Client: The target is a Ferritin/DPS domain-containing protein from Candidatus Paracaedibacteraceae.

Target sequence: MIIDIGIDKKGRKVVVDAALRVLADTFILSLKTRNYHWNITGIHFKYLHEFFQEIYESLDAAGDEIAERIRALGFYCPASYTEFMAISAIKEEKGSLESMDMVRRLVLDIELLIRRTNEVKTVALSVDDDATADLMIGRLQELGKFAWMLRSHLE

Starting minibinder: QQDEDEEDDDDDLAEILLMFIFRLSDDADREEMKEIRRILKRLIEEAKEDDDDDDAAEILKIMLKVLEALIGALGPKDDDDDDEDDDDDDQ

In silico complex, binder last:
């Protein structure tokens, strides 16, 4: 049965290709934020331990929404870390870090994700995919709040 | 009944070009993106004169729309870009 939602297959594919990059970023960053949640130490432990959990839970929920939007557009959604690492701009975290370095790196990664999420919004609007653009706008609002709150720890 | 279409070779090339456009956008390579824009505009004009390339013209037009939107999203970095010819006579 052919999908007939007012966006032709070529336009839907372009949006999917853009969205897959943000999907990959989201899954990689979720694990990176869990790394920080597990390994945080120091005077800010309780607050940052809980705040990092809030962030990766938001990223996990977003991953599901983005993947399901890709499926609604009619395309297979990859679900392997090998495929995600091939297209993500987020670098995995290895080794141990001081608590404020975790915060700094997370701010930079979230801002990178914000820029790439804006890219998907722009692509979606260019082919009249308002539903994908609206999803991206919601992600931008939540990511922007996290970036502000994290950056406030750095003064 | 039959499985997928066989226009995949042209779709593969379009996919490669699209991924290249996204990479240029990630790197904010504005001048290269403007070059690709010029190339896409020329290819679209050539496809208008070729009656059998409607499918190719459609993907090229979508790619041009996407590229123009991505260039616009980078913002105006430098003044007086030559892409706008509306200011060379009025001073």
């Amino acid at each position: 049965m052919i999908i007939d939602i007012g966006i032709d297959k070529k336009g839907r594919k372009v949006v999917v290709d853009a969205a897959l990059r943000v999907l990959a970023d989201t899954f990689i960053l979720s694990l990176k934020t869990r790394n920080y949640h597990w390994n945080i130490t120091g005077i800010h432990f309780k607050y940052l331990h809980e705040f990092f959990q809030e962030i990766y839970e938001s990223l996990d929920a977003a991953g599901d929404e983005i993947a399901e939007r890709i499926r609604a557009l009619g395309f297979y959604c990859p679900a392997s870390y090998t495929e995600f690492m091939a297209i993500s701009a987020i670098k995995e975290e290895k080794g141990s870090l001081e608590s404020m370095d975790m915060v700094r790196r997370l701010v930079l990664d979230i801002e990178l994700l914000i820029r790439r999420t804006n890219e998907v919004k722009t692509v979606a609007l260019s082919v009249d995919d308002d539903a994908t653009a609206d999803l991206m706008i919601g992600r931008l609002q939540e990511l922007g709040k996290f970036a502000w709150m994290l950056r406030s720890h750095l003064e | 009944q039959q499985d997928e279409d066989e226009e995949d070779d042209d779709d593969d090339l379009a996919e490669i070009l699209l991924m290249f456009i996204f990479r240029l956008s990630d790197d904010a390579d504005r001048e290269e993106m403007k070059e690709i824009r010029r190339i896409l505009k020329r290819l679209i004009e050539e496809a208008k004169e070729d009656d059998d390339d409607d499918d190719a013209a459609e993907i090229l037009k979508i790619m041009l729309k996407v590229l123009e939107a991505l260039i616009g999203a980078l913002g105006p970095k430098d003044d007086d870009d030559d892409d706008e010819d509306d200011d060379d006579d009025d001073q």

Consultant: All structures and binding effects here come from computer prediction, not laboratory measurement.

Client: The first candidate mutates the binder's aspartate 26 to leucine and isoleucine 62 to phenylalanine. Asp26 forms salt bridges with target Arg21 and Arg116, while Ile62 rests against target Lys10. Does this raise, lower or preserve binding?

Consultant: It lowers predicted binding sharply, leaving no reliable pose. Leucine cannot pair with the arginines, and phenylalanine may be too bulky; either could be responsible. The starting design remains our template, the best so far.

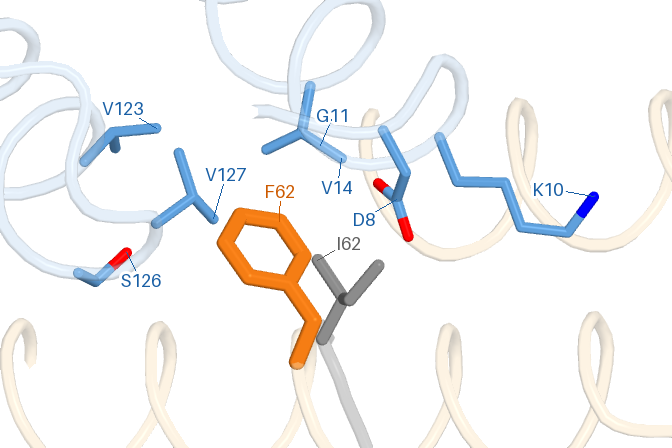
Isoleucine 62 to phenylalanine, overlaid on the template's pose near target Lys10, Val14 and Val123, with the old side chain gray, the new one orange and target residues blue. Only one of the repeated predictions is pictured each time, with dashes for its possible hydrogen bonds; the text counts only contacts that most of the models share.

Client: Take phenylalanine 22 to leucine, leucine 43 to lysine and glutamate 58 to aspartate. Phe22 contacts target Asp17, Ala18 and Arg21, Leu43 has no lasting contact, and Glu58 lies near target Asp8. Does binding improve over the template?

Consultant: Yes, predicted binding improves, making this the template. Leu22 keeps Ala18 and Arg21, Lys43 makes no stable contact, and Asp58 grazes target Lys10. Binder Asp26 gains a backbone hydrogen bond to target Glu119. A smaller residue 22 may seat better, and less repulsion from Asp8 may help.

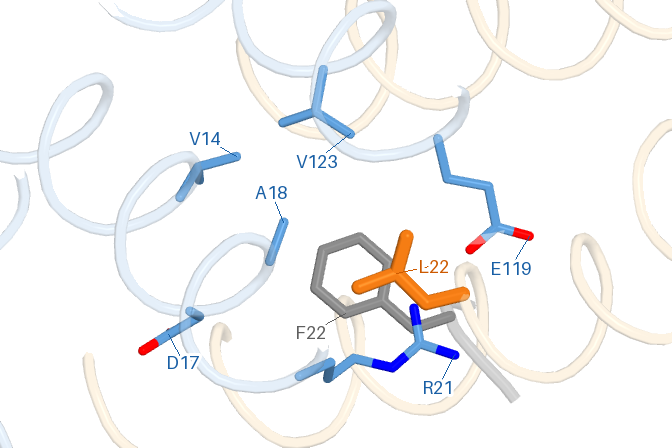
Phenylalanine 22 to leucine, beside target Asp17, Ala18 and Arg21.

Client: Glu15 forms a salt bridge with target Lys13 but sits near target Asp17, and Lys65 brushes target Ser126. Do glutamate 15 to lysine and lysine 65 to methionine weaken or strengthen binding?

Consultant: Neither; predicted binding is steady, so the template stays. Lys15 lies against Asp17, and Met65 skims target Ser126 and Val127. Losing the salt bridge may offset relief from the repulsion with Asp17.

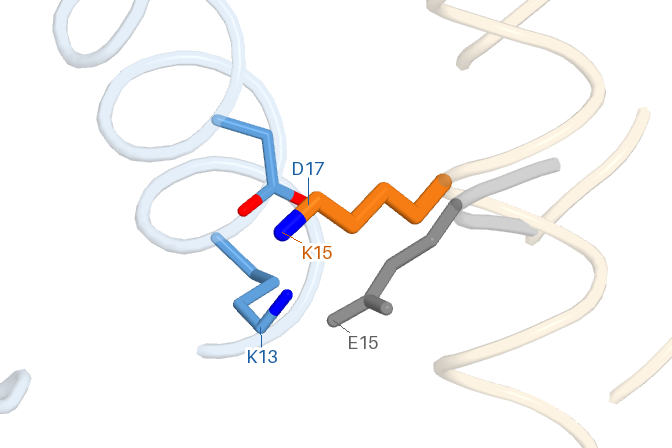
Glutamate 15 to lysine, with target Lys13 and Asp17.

Client: Leu18 nestles against target Val14 and Asp17, while loop residue Asp50 has no regular partner. Do leucine 18 to histidine and aspartate 50 to alanine weaken binding?

Consultant: Yes, severely in the prediction, which finds no dependable complex. Polar histidine probably suits the hydrophobic Val14 poorly, though the loop mutation could contribute. We keep the template.

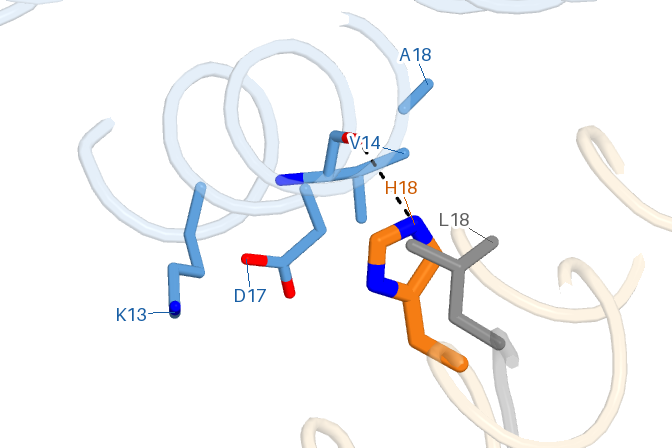
Leucine 18 to histidine, near target Val14 and Asp17.

Client: Asp26 holds both target arginines and hydrogen-bonds to target Glu119; Ala73 just reaches target Thr122. Do aspartate 26 to proline and alanine 73 to proline make the binder less effective?

Consultant: Yes, far less effective in the model, with no convincing placement. The salt bridges cannot form, and proline, lacking a backbone amide hydrogen, may distort either helix. Neither mutation is kept.

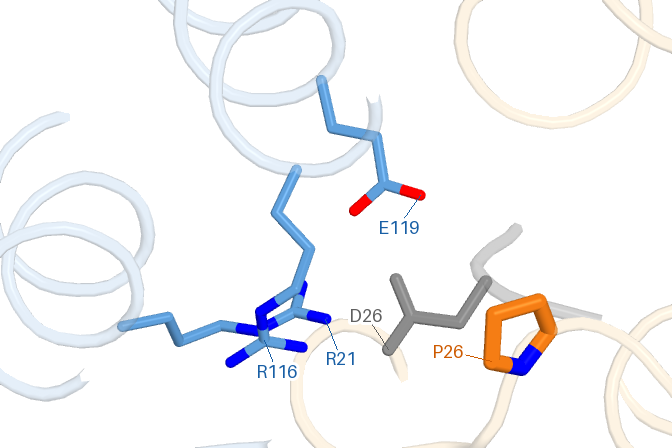
Aspartate 26 to proline, facing target Arg21, Arg116 and Glu119.

Client: Leu18 covers target Val14 and Asp17, and Met63 lightly touches Val14. With leucine 18 to alanine and methionine 63 to phenylalanine, should we expect improvement?

Consultant: No, expect a steep decline and no trustworthy pose, so the template stands. Like histidine, alanine may fail to replace leucine's hydrophobic packing, although Phe63 could also crowd the site.

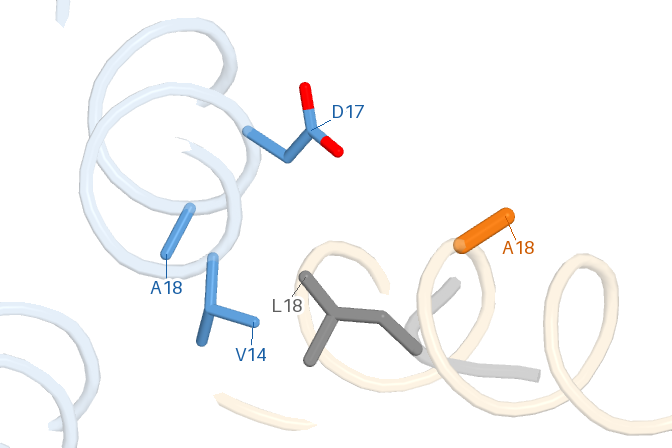
Leucine 18 to alanine, overlaid on the template's pose beside target Val14, Asp17 and Ala18.

Client: Consider leucine 22 to tyrosine, methionine 63 to leucine and leucine 70 to tyrosine. On the target, Leu22 meets Ala18 and Arg21, Met63 grazes Val14, and Leu70 contacts Glu119, Thr122 and Val123. Is binding raised, lowered or preserved?

Consultant: Predicted binding is greatly lowered, with no settled pose, and we retain the template. Two large rings with polar hydroxyls may fit badly against the target's helices, but no single mutation can be blamed.

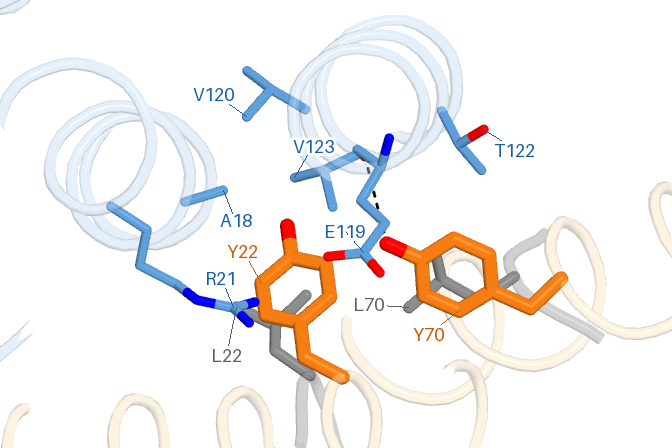
Leucine 22 to tyrosine and leucine 70 to tyrosine, around target Ala18, Arg21, Glu119, Thr122 and Val123.

Client: Ser25 hydrogen-bonds to target Glu119, and Ile59 leans on target Lys10. Do serine 25 to alanine and isoleucine 59 to alanine improve on the template?

Consultant: Yes, modelled binding improves, and both enter the template. Ala25 only brushes Glu119, while Ala59 still contacts Lys10. The contacts don't explain the gain, though alanine's preference for helices might help.

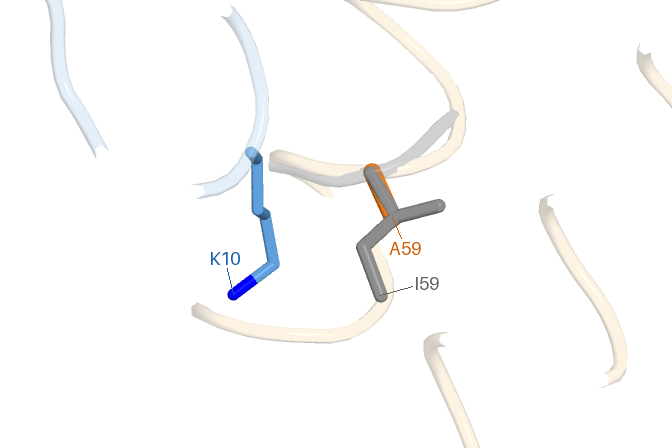
Isoleucine 59 to alanine, next to target Lys10.

Client: Glu15 still pairs with target Lys13 beside target Asp17, and Ala73 scarcely reaches target Thr122. Do glutamate 15 to arginine and alanine 73 to methionine weaken or strengthen binding?

Consultant: They strengthen predicted binding, giving a new template. Arg15 forms a salt bridge with Asp17, despite the positive Lys13 nearby. Met73 spreads across target Asn118, Glu119 and Thr122. Since the lysine 15 candidate brought no gain, charge reversal alone seems insufficient; arginine's geometry, methionine's reach or both may matter.

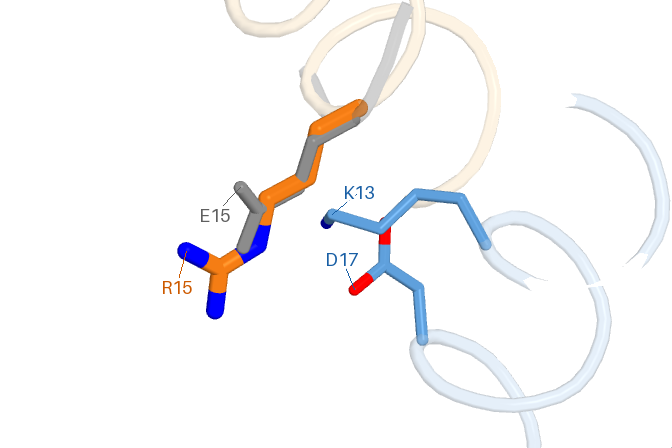
Glutamate 15 to arginine, with target Lys13 and Asp17.

Client: Neither Asp11 nor Ala14, in the binder's first helix, consistently touches the target. Do aspartate 11 to leucine and alanine 14 to methionine weaken binding?

Consultant: No, they strengthen it in the prediction, and both carry forward. Leu11 contacts target Lys9, Lys10 and Lys13, and Met14 also meets Lys10. Lysine's long carbon chain offers a hydrophobic surface, which probably explains the benefit. Binder Leu18, Leu22 and Val66 also pick up target Ala18, Glu119 and Val14, respectively.

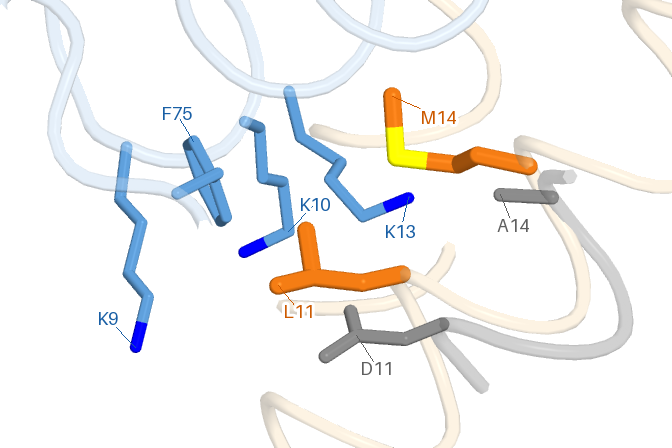
Aspartate 11 to leucine and alanine 14 to methionine, by target Lys9, Lys10 and Lys13.

Client: On the target, Asp26 bridges Arg21 and Arg116, Ala59 touches Lys10, and Leu70 sits on Glu119, Thr122 and Val123. Do aspartate 26 to proline, alanine 59 to glutamine and leucine 70 to phenylalanine make the binder less effective?

Consultant: Yes, much less effective by prediction, without a credible pose, so we discard them. Losing Asp26 is again a suspect, as is an aromatic ring at 70. Glutamine's own effect is unclear.

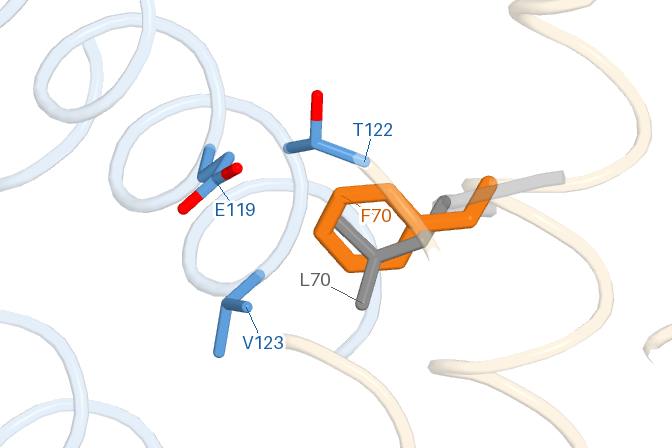
Leucine 70 to phenylalanine, against target Glu119, Thr122 and Val123.

Client: Asp10 skims target Lys10, and loop residue Gly75 has no stable contact. Should we expect improvement from aspartate 10 to leucine and glycine 75 to valine?

Consultant: No, expect no meaningful change; the template stays. Leu10 also only skims Lys10, and Val75 finds no partner. Binder Glu7 and Asp55 gain salt bridges to target Lys9 and Lys10, while binder Val66 loses target Val14, possibly a trade-off.

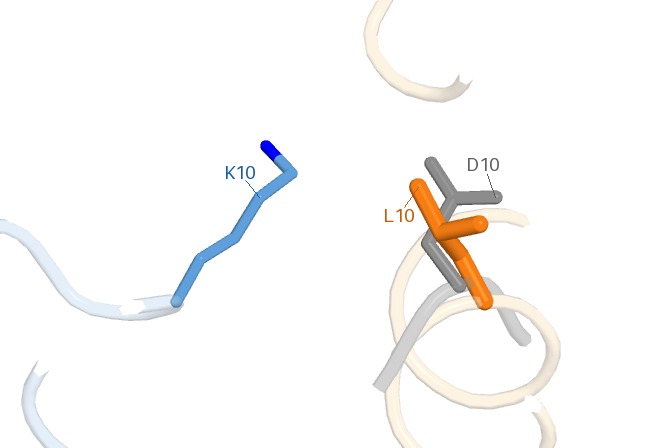
Aspartate 10 to leucine, near target Lys10.

Client: Asp5, in the first helix, and Asp82, in a loop, lack lasting target contacts. Do aspartate 5 to glutamate and aspartate 82 to alanine raise, lower or preserve binding?

Consultant: They preserve predicted binding and aren't adopted. Neither new residue engages the target, which likely explains it, although binder Asp55 gains a salt bridge with target Lys10.

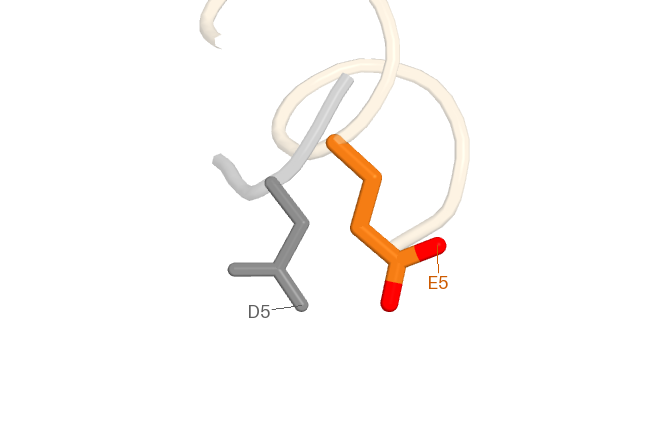
Aspartate 5 to glutamate, with no target residue close enough to draw.

Client: Glu31, in the second helix, and loop residue Asp79 also lack steady partners. Do glutamate 31 to lysine and aspartate 79 to glutamate improve on the template?

Consultant: No, computed binding is on a par, and the template is unchanged. Both remain off the interface, where even a charge reversal apparently matters little.

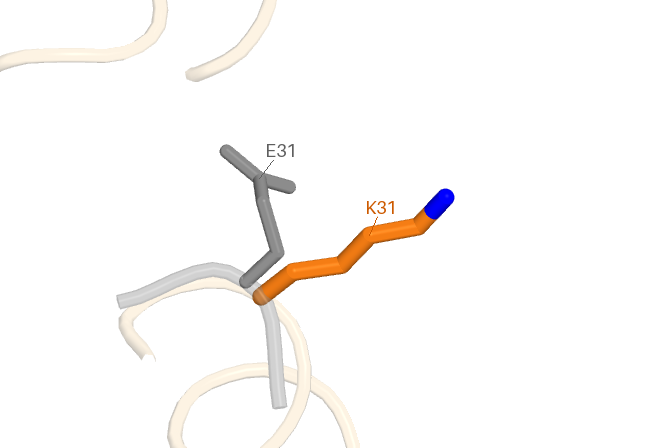
Glutamate 31 to lysine, with no target residue within drawing range.

Client: Met19 lies across target Asp17 and Arg21, and Ile62 against target Lys10. Do methionine 19 to tyrosine and isoleucine 62 to valine weaken or strengthen binding?

Consultant: They weaken predicted binding drastically, leaving the pose unresolved, so neither is kept. Rigid tyrosine may not fit where methionine bends. Position 62 may also need isoleucine's shape, since candidates with larger and smaller replacements both fare badly.

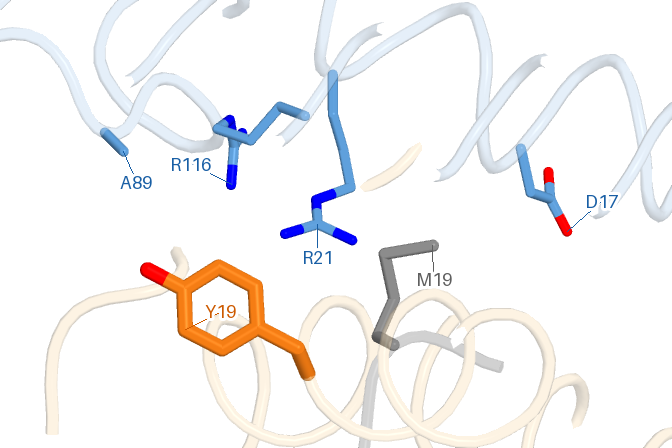
Methionine 19 to tyrosine, near target Asp17, Arg21 and Arg116.

Client: Which design is best overall?

Consultant: The template that gained Leu11 and Met14. It has a confidently modelled interface and far better predicted binding than the start.

Final sequence: QQDEDEEDDDLDLMRILLMFILRLADDADREEMKEIRRILKRKIEEAKEDDDDDDAADALKIMLKVLEALIGMLGPKDDDDDDEDDDDDDQ

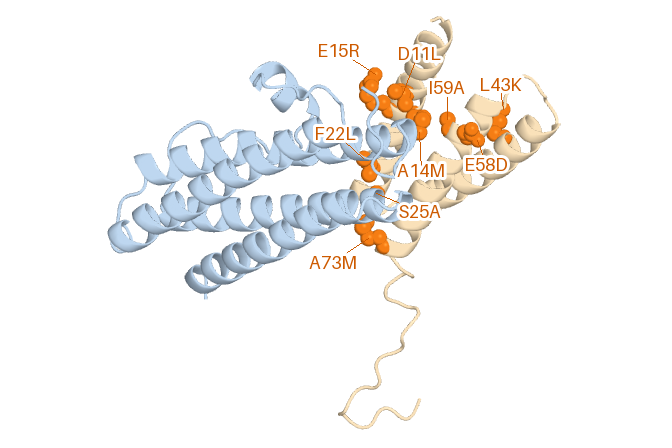
The final complex, with the target pale blue, the binder pale orange and side chains that differ from the start as orange spheres.

Client: What does this target want from a binder?

Consultant: The predictions favor non-aromatic, hydrophobic side chains on the binder's first and third helices. Leu11, Met14, Ala59 and Ile62 gather around target Lys10. Leu18, Met19 and Leu22 cover target Val14, Asp17, Ala18 and Arg21, while Val66, Leu70 and Met73 cover the target patch from Asn118 to Val123.

They also favor an acidic residue at binder position 26, facing target Arg21 and Arg116. Arg15 suits target Asp17, though their salt bridge doesn't persist in the final model.

They argue against replacing Leu18, Asp26 or Ile62, putting proline in the contacting helices, or adding aromatic rings at the interface. Mutations away from the interface seem to offer little. Every candidate combines mutations, so the role of each position remains an inference.